Client: The target is a thioredoxin family protein from Actinomycetes: MTRQRRQIILLTQADCALCDHAKRVLVRVAADHPLAVEEIGLDTPAGRDLAVRHGVLFAPGVLLDGTPFGYGRLSEKKLRKALTRHAPPRTHE

The starting nanobody, numbered sequentially along its chain, is: QVQLQESGGGLVQAGGSLRLSCAASGSDISGATMGWYRQAPGKQREFVAISLSFGGRAAGSVKGRFTISRDNAKNTVYLQMNSLEPEDTAVYYCNVYVNLQDYWGQGTQVTVSA

Co-folded model of the target and the binder:
């Protein structure tokens, strides 16, 4: 069985307890699911642009495979469920 | 444009050690996931280890023998490979997810003889 690696953008800011929580969740999930995570600061032009484009109102923001997943407190249960439902097609993409 | 340069592969006897390096150029990778994958002839590319930018690390079936580390100041990720076995023979690829894209190195051959 081949598992596709999923891509996550984590939009963060300094002094952010919910960002620290999200990072702990991502470390746990990465142990079980192939993930690539890019952390981008909301204090950068790229981070601000992504937040505006995807409706992220406050840190942390999470994009999954290029689409908005959520912002604020990251739910490990919700994320793990999404990873099973959004797997890309294996052979015809 | 990001470019990846792997080094440190070669021929080693079983039980030996190697350290692979992957240097990135063309972008700051301090926020990126960096990782190592391998592919033996006739097999699918296999996950070996990743390092998340915020300190998380994960390793696949090689847990306990291989250790990933990174040096953000040098834009470099390392794979320390201990207790090598012939079944570790493969081309090892560096991977970086940065600027919303995956980048792959050309690979470095590791050959473990009995």
């Amino acid at each position: 069985m081949t598992r596709q690696r999923r891509q996550i953008i984590l939009l963060t800011q300094a002094d952010c307890a919910l960002c620290d929580h999200a990072k702990r969740v991502l470390v746990r999930v990465a142990a079980d699911h192939p993930l690539a995570v890019e952390e981008i600061g909301l204090d950068t032009p790229a981070g601000r642009d992504l937040a505006v484009r995807h409706g992220v109102l406050f840190a942390p923001g999470v994009l999954l495979d290029g689409t908005p997943f959520g912002y604020g407190r990251l739910s490990e249960k919700k994320l793990r469920k999404a990873l099973t439902r959004h797997a890309p097609p294996r052979t015809h993409e | 444009q990001v470019q990846l340069q792997e080094s440190g592969g070669g021929l080693v006897q079983a039980g030996g050690s190697l350290r692979l390096s992957c240097a990135a150029s063309g972008s700051d990778i301090s926020g990126a996931t960096m990782g190592w994958y391998r592919q033996a002839p006739g097999k699918q590319r296999e996950f070996v280890a990743i390092s998340l930018s915020f300190g998380g690390r994960a390793a696949g079936s090689v847990k306990g023998r291989f250790t990933i580390s990174r040096d953000n100041a040098k834009n470099t990720v390392y794979l320390q490979m201990n207790s090598l076995e012939p079944e570790d023979t493969a081309v090892y690829y560096c991977n970086v997810y940065v600027n919303l894209q995956d980048y792959w190195g050309q690979g470095t051959q590791v050959t473990v003889s009995a």

Where do they meet?

Consultant: The site spans the target's helix from Lys23 to Ala31, its strand from Leu35 to Glu39, and nearby Arg5, Gln7 and Leu10. Every structure and effect here comes from comparing computed models, and none is measured.

Client: The first step is Thr33Trp + Ile50Trp. The nanobody's CDR1 Thr33 packs against target Ala36 and Val37 and hydrogen-bonds to the Val37 backbone, while its CDR2 Ile50 grazes Ala30 and Leu35. Would this variant outcompete the start?

Consultant: No, it is predicted to lose badly. No reliable pose emerges, perhaps because there is too little room for the bulky rings.

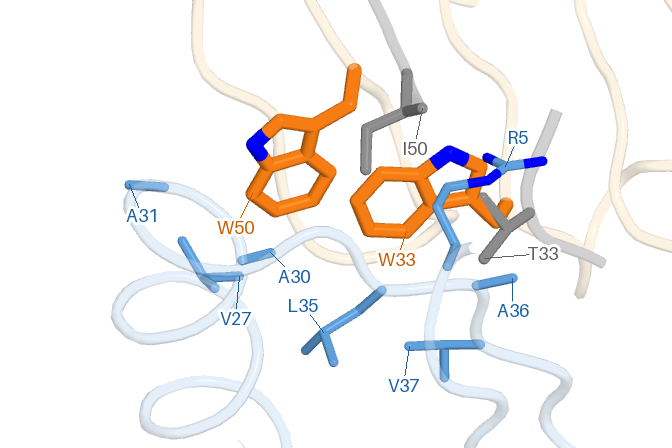
Thr33Trp + Ile50Trp near target Ala30, Leu35 and Val37, with old side chains gray, new ones orange and target residues blue. Dashes in these pictures mark polar contacts in a single prediction; the text follows the consensus of the predictions, so the two can differ.

Client: What does Thr33Trp + Asn99His do to complex formation? Asn99, in CDR3, has a backbone hydrogen bond with target Glu38.

Consultant: It is predicted to be strongly disfavoured, again without a dependable pose. Trp33 is the shared suspect, though it is not isolated.

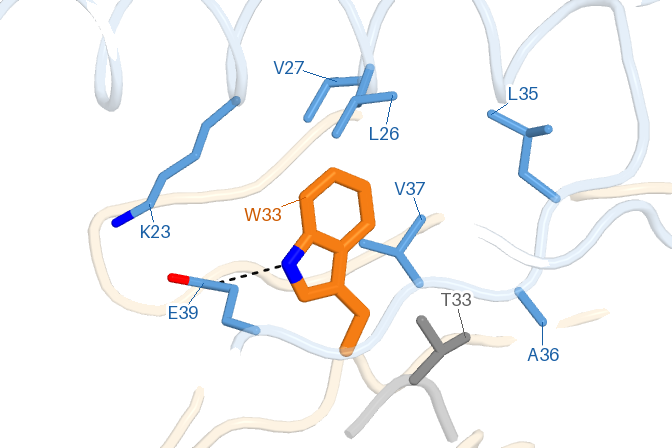
Thr33Trp near target Leu35, Ala36 and Val37.

Client: Leu52 in CDR2 touches target Val27 and Val37, and Tyr97 in CDR3 lies against Gln7, Ile9 and Ala36 to Glu38. True or false: Leu52Ile + Tyr97Glu strengthens binding.

Consultant: False; predicted binding gets weaker. Ile52 adds target Leu26, and Glu97 forms salt bridges with Arg5 and Arg90 and a hydrogen bond with Gln7. But the pose shifts, breaking backbone pairing between CDR1 and the target strand, which may outweigh those gains.

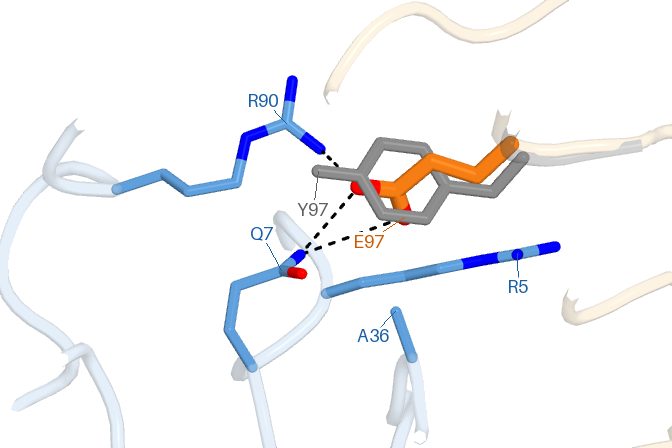
Tyr97Glu near target Arg5, Gln7 and Arg90, with the old binder laid onto the new pose.

Client: Would Thr33Tyr + Asp102Val bind less well than the start? Asp102, in CDR3, has a salt bridge with target Arg5 and a hydrogen bond with Gln7.

Consultant: Yes, far less well in the prediction, with no trustworthy pose. Crowding at 33 or losing the charge pair could each be responsible.

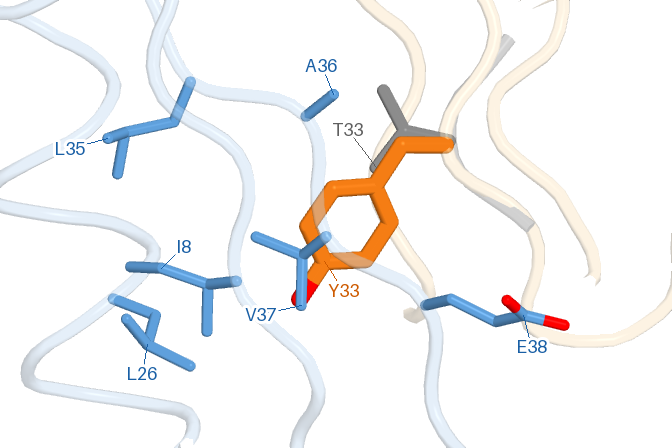
Thr33Tyr near target Leu35 to Glu38, with the variant laid onto the earlier pose.

Client: Ala32 in CDR1 only brushes target Val37. Would Ala32Gly outcompete the start?

Consultant: Yes, plausibly it would; the prediction improves, making this the current lead. Gly32 grazes Val37 and Glu38, and the nanobody's Thr33 stops packing against Val37. Those contacts hardly explain the gain, but glycine may let the loop settle more comfortably.

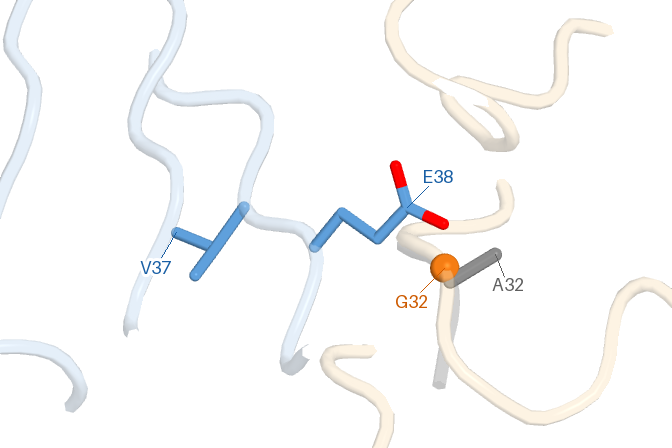
Ala32Gly beside target Val37 and Glu38.

Client: Thr33 still touches target Ala36 and bonds to the Val37 backbone. How does Thr33Lys affect complex formation?

Consultant: It is predicted to be heavily disfavoured, and the model finds no convincing pose. A long, charged chain probably cannot replace a compact hydroxyl-bearing one against this strand.

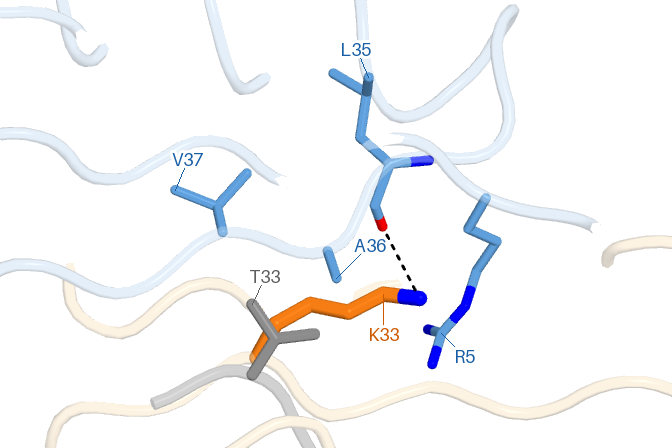
Thr33Lys near target Arg5, Ala36 and Val37.

Client: True or false: Tyr97Gln, replacing the ring that spans target Gln7, Ile9 and Ala36 to Glu38, strengthens binding.

Consultant: False; binding is predicted to weaken. Gln97 hydrogen-bonds to Arg5 and Gln7 and touches Ala36, but covers less surface. The nanobody also loses Thr33's backbone pairing with Val37 and Asp102's bond to Gln7, and extra helix contact apparently does not compensate.

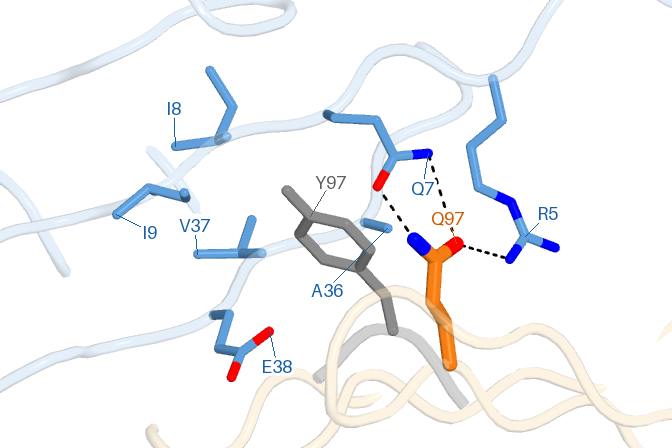
Tyr97Gln among target Arg5, Gln7, Ile9 and Ala36.

Client: Gly32 lightly touches target Val37 and Glu38, and Gly56 in CDR2 skims Val27. Would Gly32Val + Gly56Thr bind less well than the current lead?

Consultant: Yes, much less well by prediction, with no reliable pose. Branched side chains may crowd the interface or strain loop shapes that glycine allows.

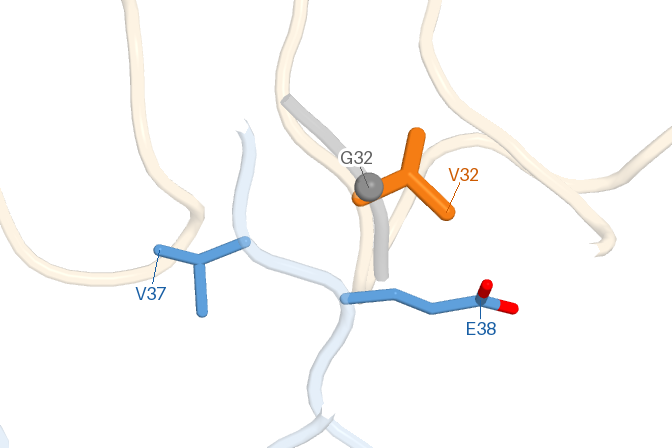
Gly32Val beside target Val37 and Glu38.

Client: Gly31 in CDR1 pairs backbone to backbone with target Glu39, and Tyr97 still covers both strands. Would Gly31Lys + Tyr97Asn outcompete the current lead?

Consultant: Yes, it is predicted to, and both swaps carry forward. Lys31 merely grazes Val37 and Glu38, while Asn97 packs against Arg5 and Ala36 and hydrogen-bonds to Gln7. Some backbone bonds to the strand go, but the nanobody's Phe47, Ile50 and Leu52 gain contact with target Ala31, Ala30 and Leu26, respectively. A closer fit on the helix may help, although Tyr97Gln gains some of that too. Neither swap can take sole credit.

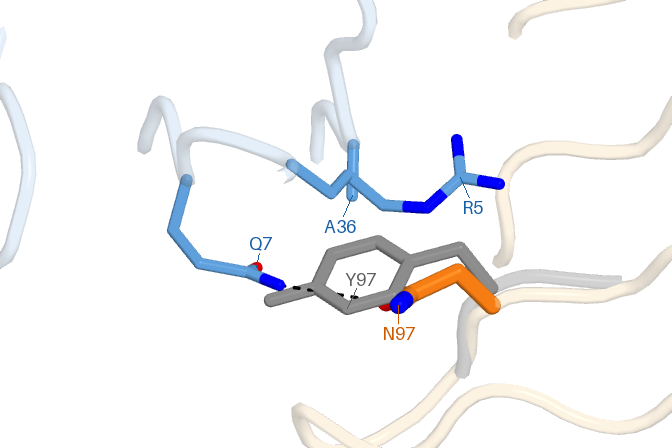
Tyr97Asn near target Arg5, Gln7 and Ala36, with the old binder laid onto the new pose.

Client: What does Thr33Gly + Arg57Asn do to complex formation? Thr33 touches target Ala36 and bonds to the Val37 backbone; Arg57, in CDR2, rests against Arg28 and Ala31.

Consultant: It is predicted to be strongly disfavoured. Asn57 bonds to the target's Val27 backbone and keeps Ala31, but Gly33 scarcely reaches Val37, and several other contacts disappear. Losing threonine's packing and hydrogen bond is a likely cause.

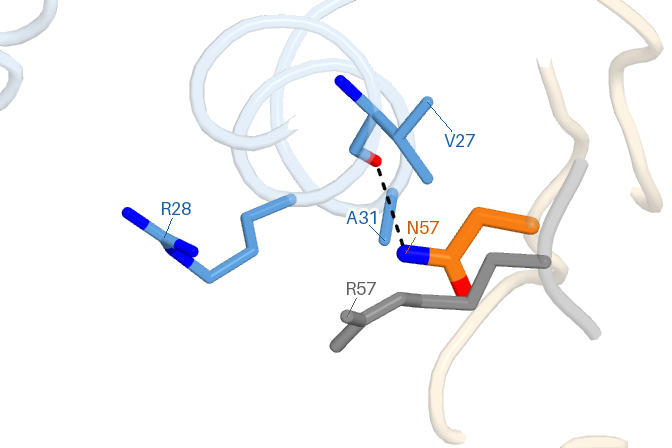
Arg57Asn near target Val27, Arg28 and Ala31.

Client: Ile50 now sits against target Ala30, and Asp102 against Arg5 with its salt bridge. True or false: Ile50Gly + Asp102Ile strengthens binding.

Consultant: False; predicted binding gets much weaker. Neither new residue holds a steady contact, the pose moves, and the nanobody's packing on target Ala31 is lost. The pair probably removes support from both sides of the site.

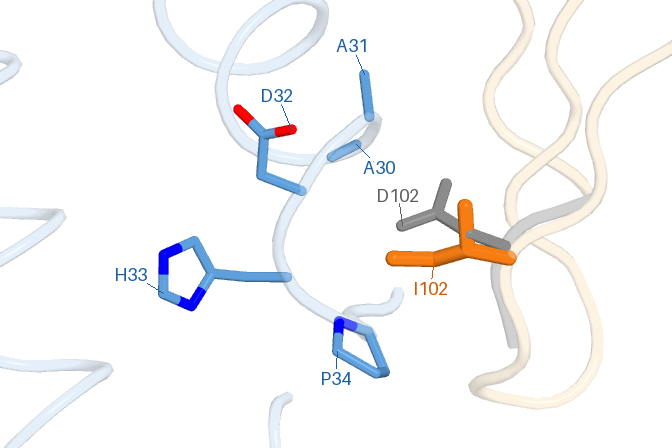
Asp102Ile with target Ala30 to Pro34, the old binder laid onto the new pose.

Client: Would Arg57Asn alone, replacing the side chain against target Arg28 and Ala31, bind less well than the current lead?

Consultant: No, it is predicted to bind better, and it joins the current lead. Asn57 keeps Ala31 and hydrogen-bonds to the Val27 backbone. It may also relieve repulsion from the positively charged Arg28. This points to Thr33Gly as the trouble in the earlier pair.

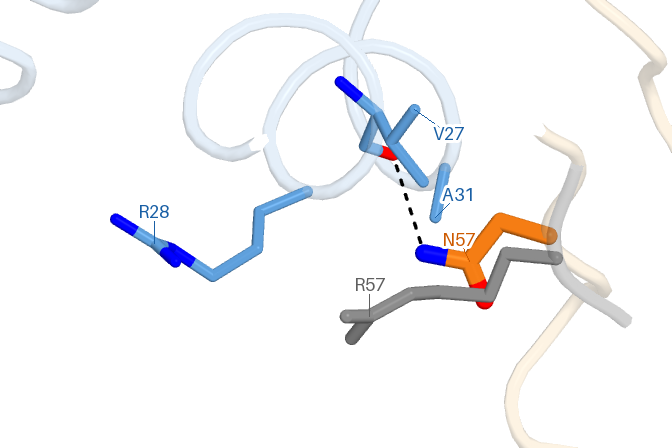
Arg57Asn beside target Val27, Arg28 and Ala31.

Client: Phe54 in CDR2 nestles among target Leu10, Lys23, Leu26, Val27 and Val37. Would Phe54His outcompete the current lead?

Consultant: No, it is expected to lose by a wide margin. His54 keeps only Lys23. The nanobody regains hydrogen bonds to target Val37 and Glu39, yet these apparently cannot make up for a smaller, polar ring abandoning the hydrophobic patch.

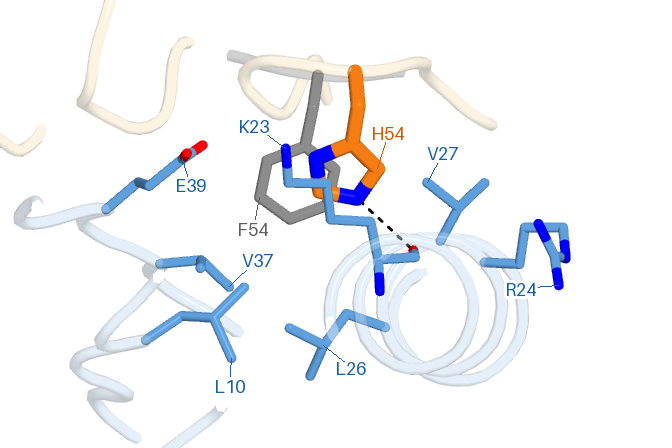
Phe54His near target Leu10, Lys23, Leu26, Val27 and Val37.

Client: Leu52 packs against target Leu26, Val27, Ala30 and Val37, and Gly55 in CDR2 brushes Val27. How does Leu52Gly + Gly55Ile affect complex formation?

Consultant: It is predicted to be greatly disfavoured, with no credible pose. Removing leucine could leave a cavity, and isoleucine could distort the loop; their effects cannot be separated.

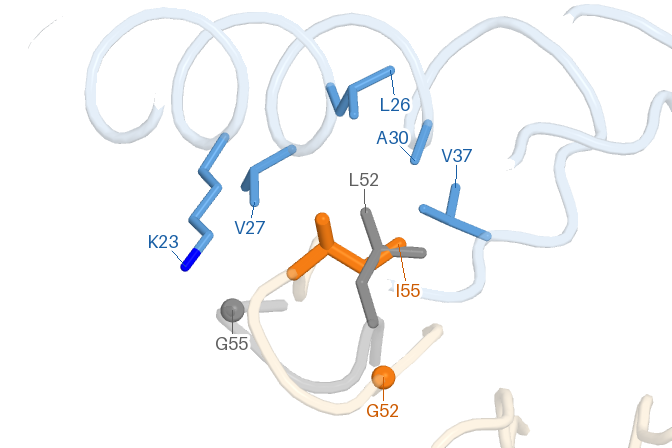
Leu52Gly + Gly55Ile near target Leu26, Val27 and Ala30, with the variant laid onto the earlier pose.

Client: True or false: Thr33Leu, replacing the residue against target Ala36 and the Val37 backbone, strengthens binding.

Consultant: False; binding is predicted to weaken sharply. Leu33 keeps Ala36 but has no hydroxyl to bond with Val37. The nanobody's Phe54 also loses target Leu10, and its Asn97 loses Ala36. Since larger residues and glycine all fare badly, both threonine's size and its hydroxyl seem to matter.

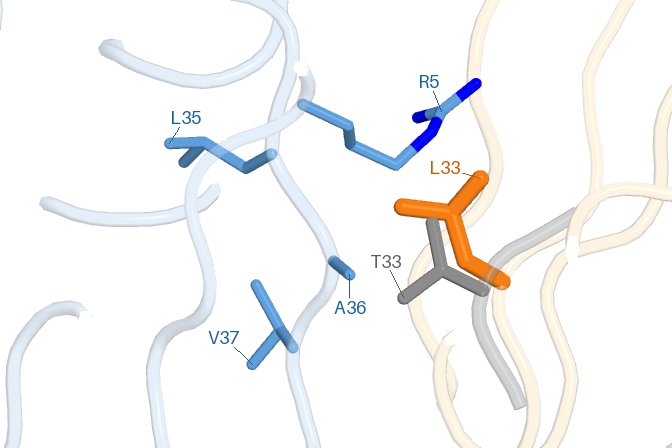
Thr33Leu beside target Ala36 and Val37.

Client: Asn97 packs against target Arg5 and Ala36. Would Asn97Glu bind less well than the current lead?

Consultant: Yes, less well in the prediction, although Glu97 keeps both contacts and adds a salt bridge with Arg5. The contacts do not explain this. Possibly another charge adds little when the nanobody's Asp102 already pairs with that arginine.

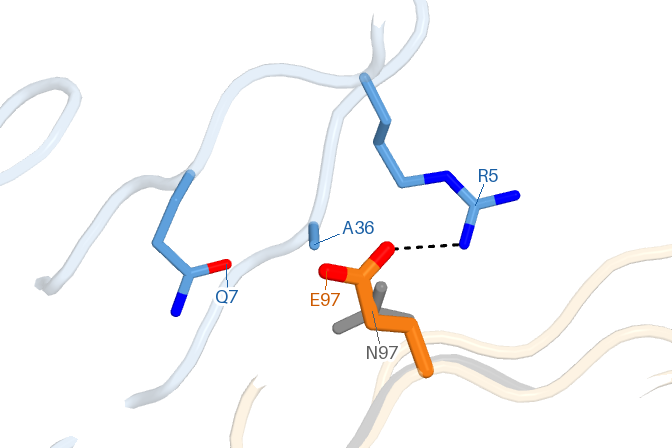
Asn97Glu near target Arg5, Gln7 and Ala36.

Client: Would Asn97Met, at that same spot against target Arg5 and Ala36, outcompete the current lead?

Consultant: No, it is predicted to fall far behind. Met97 keeps Ala36 but loses Arg5, while the nanobody's Tyr37 picks up target Met1. A flexible, nonpolar chain probably suits these polar surroundings poorly.

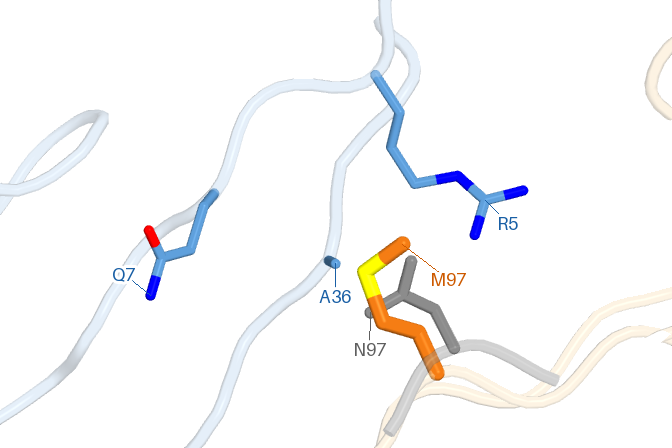
Asn97Met near target Arg5, Gln7 and Ala36.

Client: Which design is best overall?

Consultant: Gly31Lys + Ala32Gly + Arg57Asn + Tyr97Asn, which has a confidently modelled interface and is predicted to bind far better than the start: QVQLQESGGGLVQAGGSLRLSCAASGSDISKGTMGWYRQAPGKQREFVAISLSFGGNAAGSVKGRFTISRDNAKNTVYLQMNSLEPEDTAVYYCNVNVNLQDYWGQGTQVTVSA

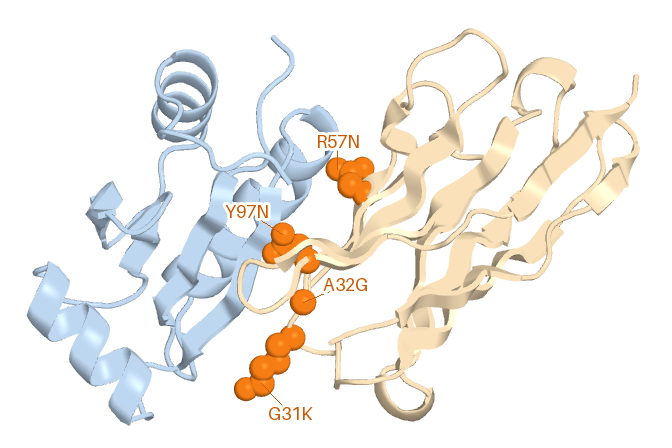
The final complex, target pale blue and binder pale orange, with side chains that differ from the start as orange spheres.

Client: What does this target want from a binder?

Consultant: The predictions favour hydrophobic side chains on the target's patch around Leu26, Val27, Ala30 and Val37. The nanobody's Phe54 has the clearest support, with Leu52, Ile50 and Phe47 packing alongside. They favour Thr33 for a compact fit and a bond to the target's Val37 backbone, glycine at 32, and neutral Asn57 bonding to the Val27 backbone.

Around target Arg5, the preferred design has short polar side chains: Asn95, Asn97 and the salt-bridging Asp102. Asp102 is only ever changed in pairs, so its own contribution is uncertain, as is that of Lys31.

The predictions argue against enlarging or removing the side chain at 33, histidine at 54, glutamate, glutamine or methionine at 97, and, less certainly, filling the glycines at 32, 55 and 56. They also caution against assuming that an extra salt bridge or hydrogen bond helps, especially when it costs hydrophobic packing.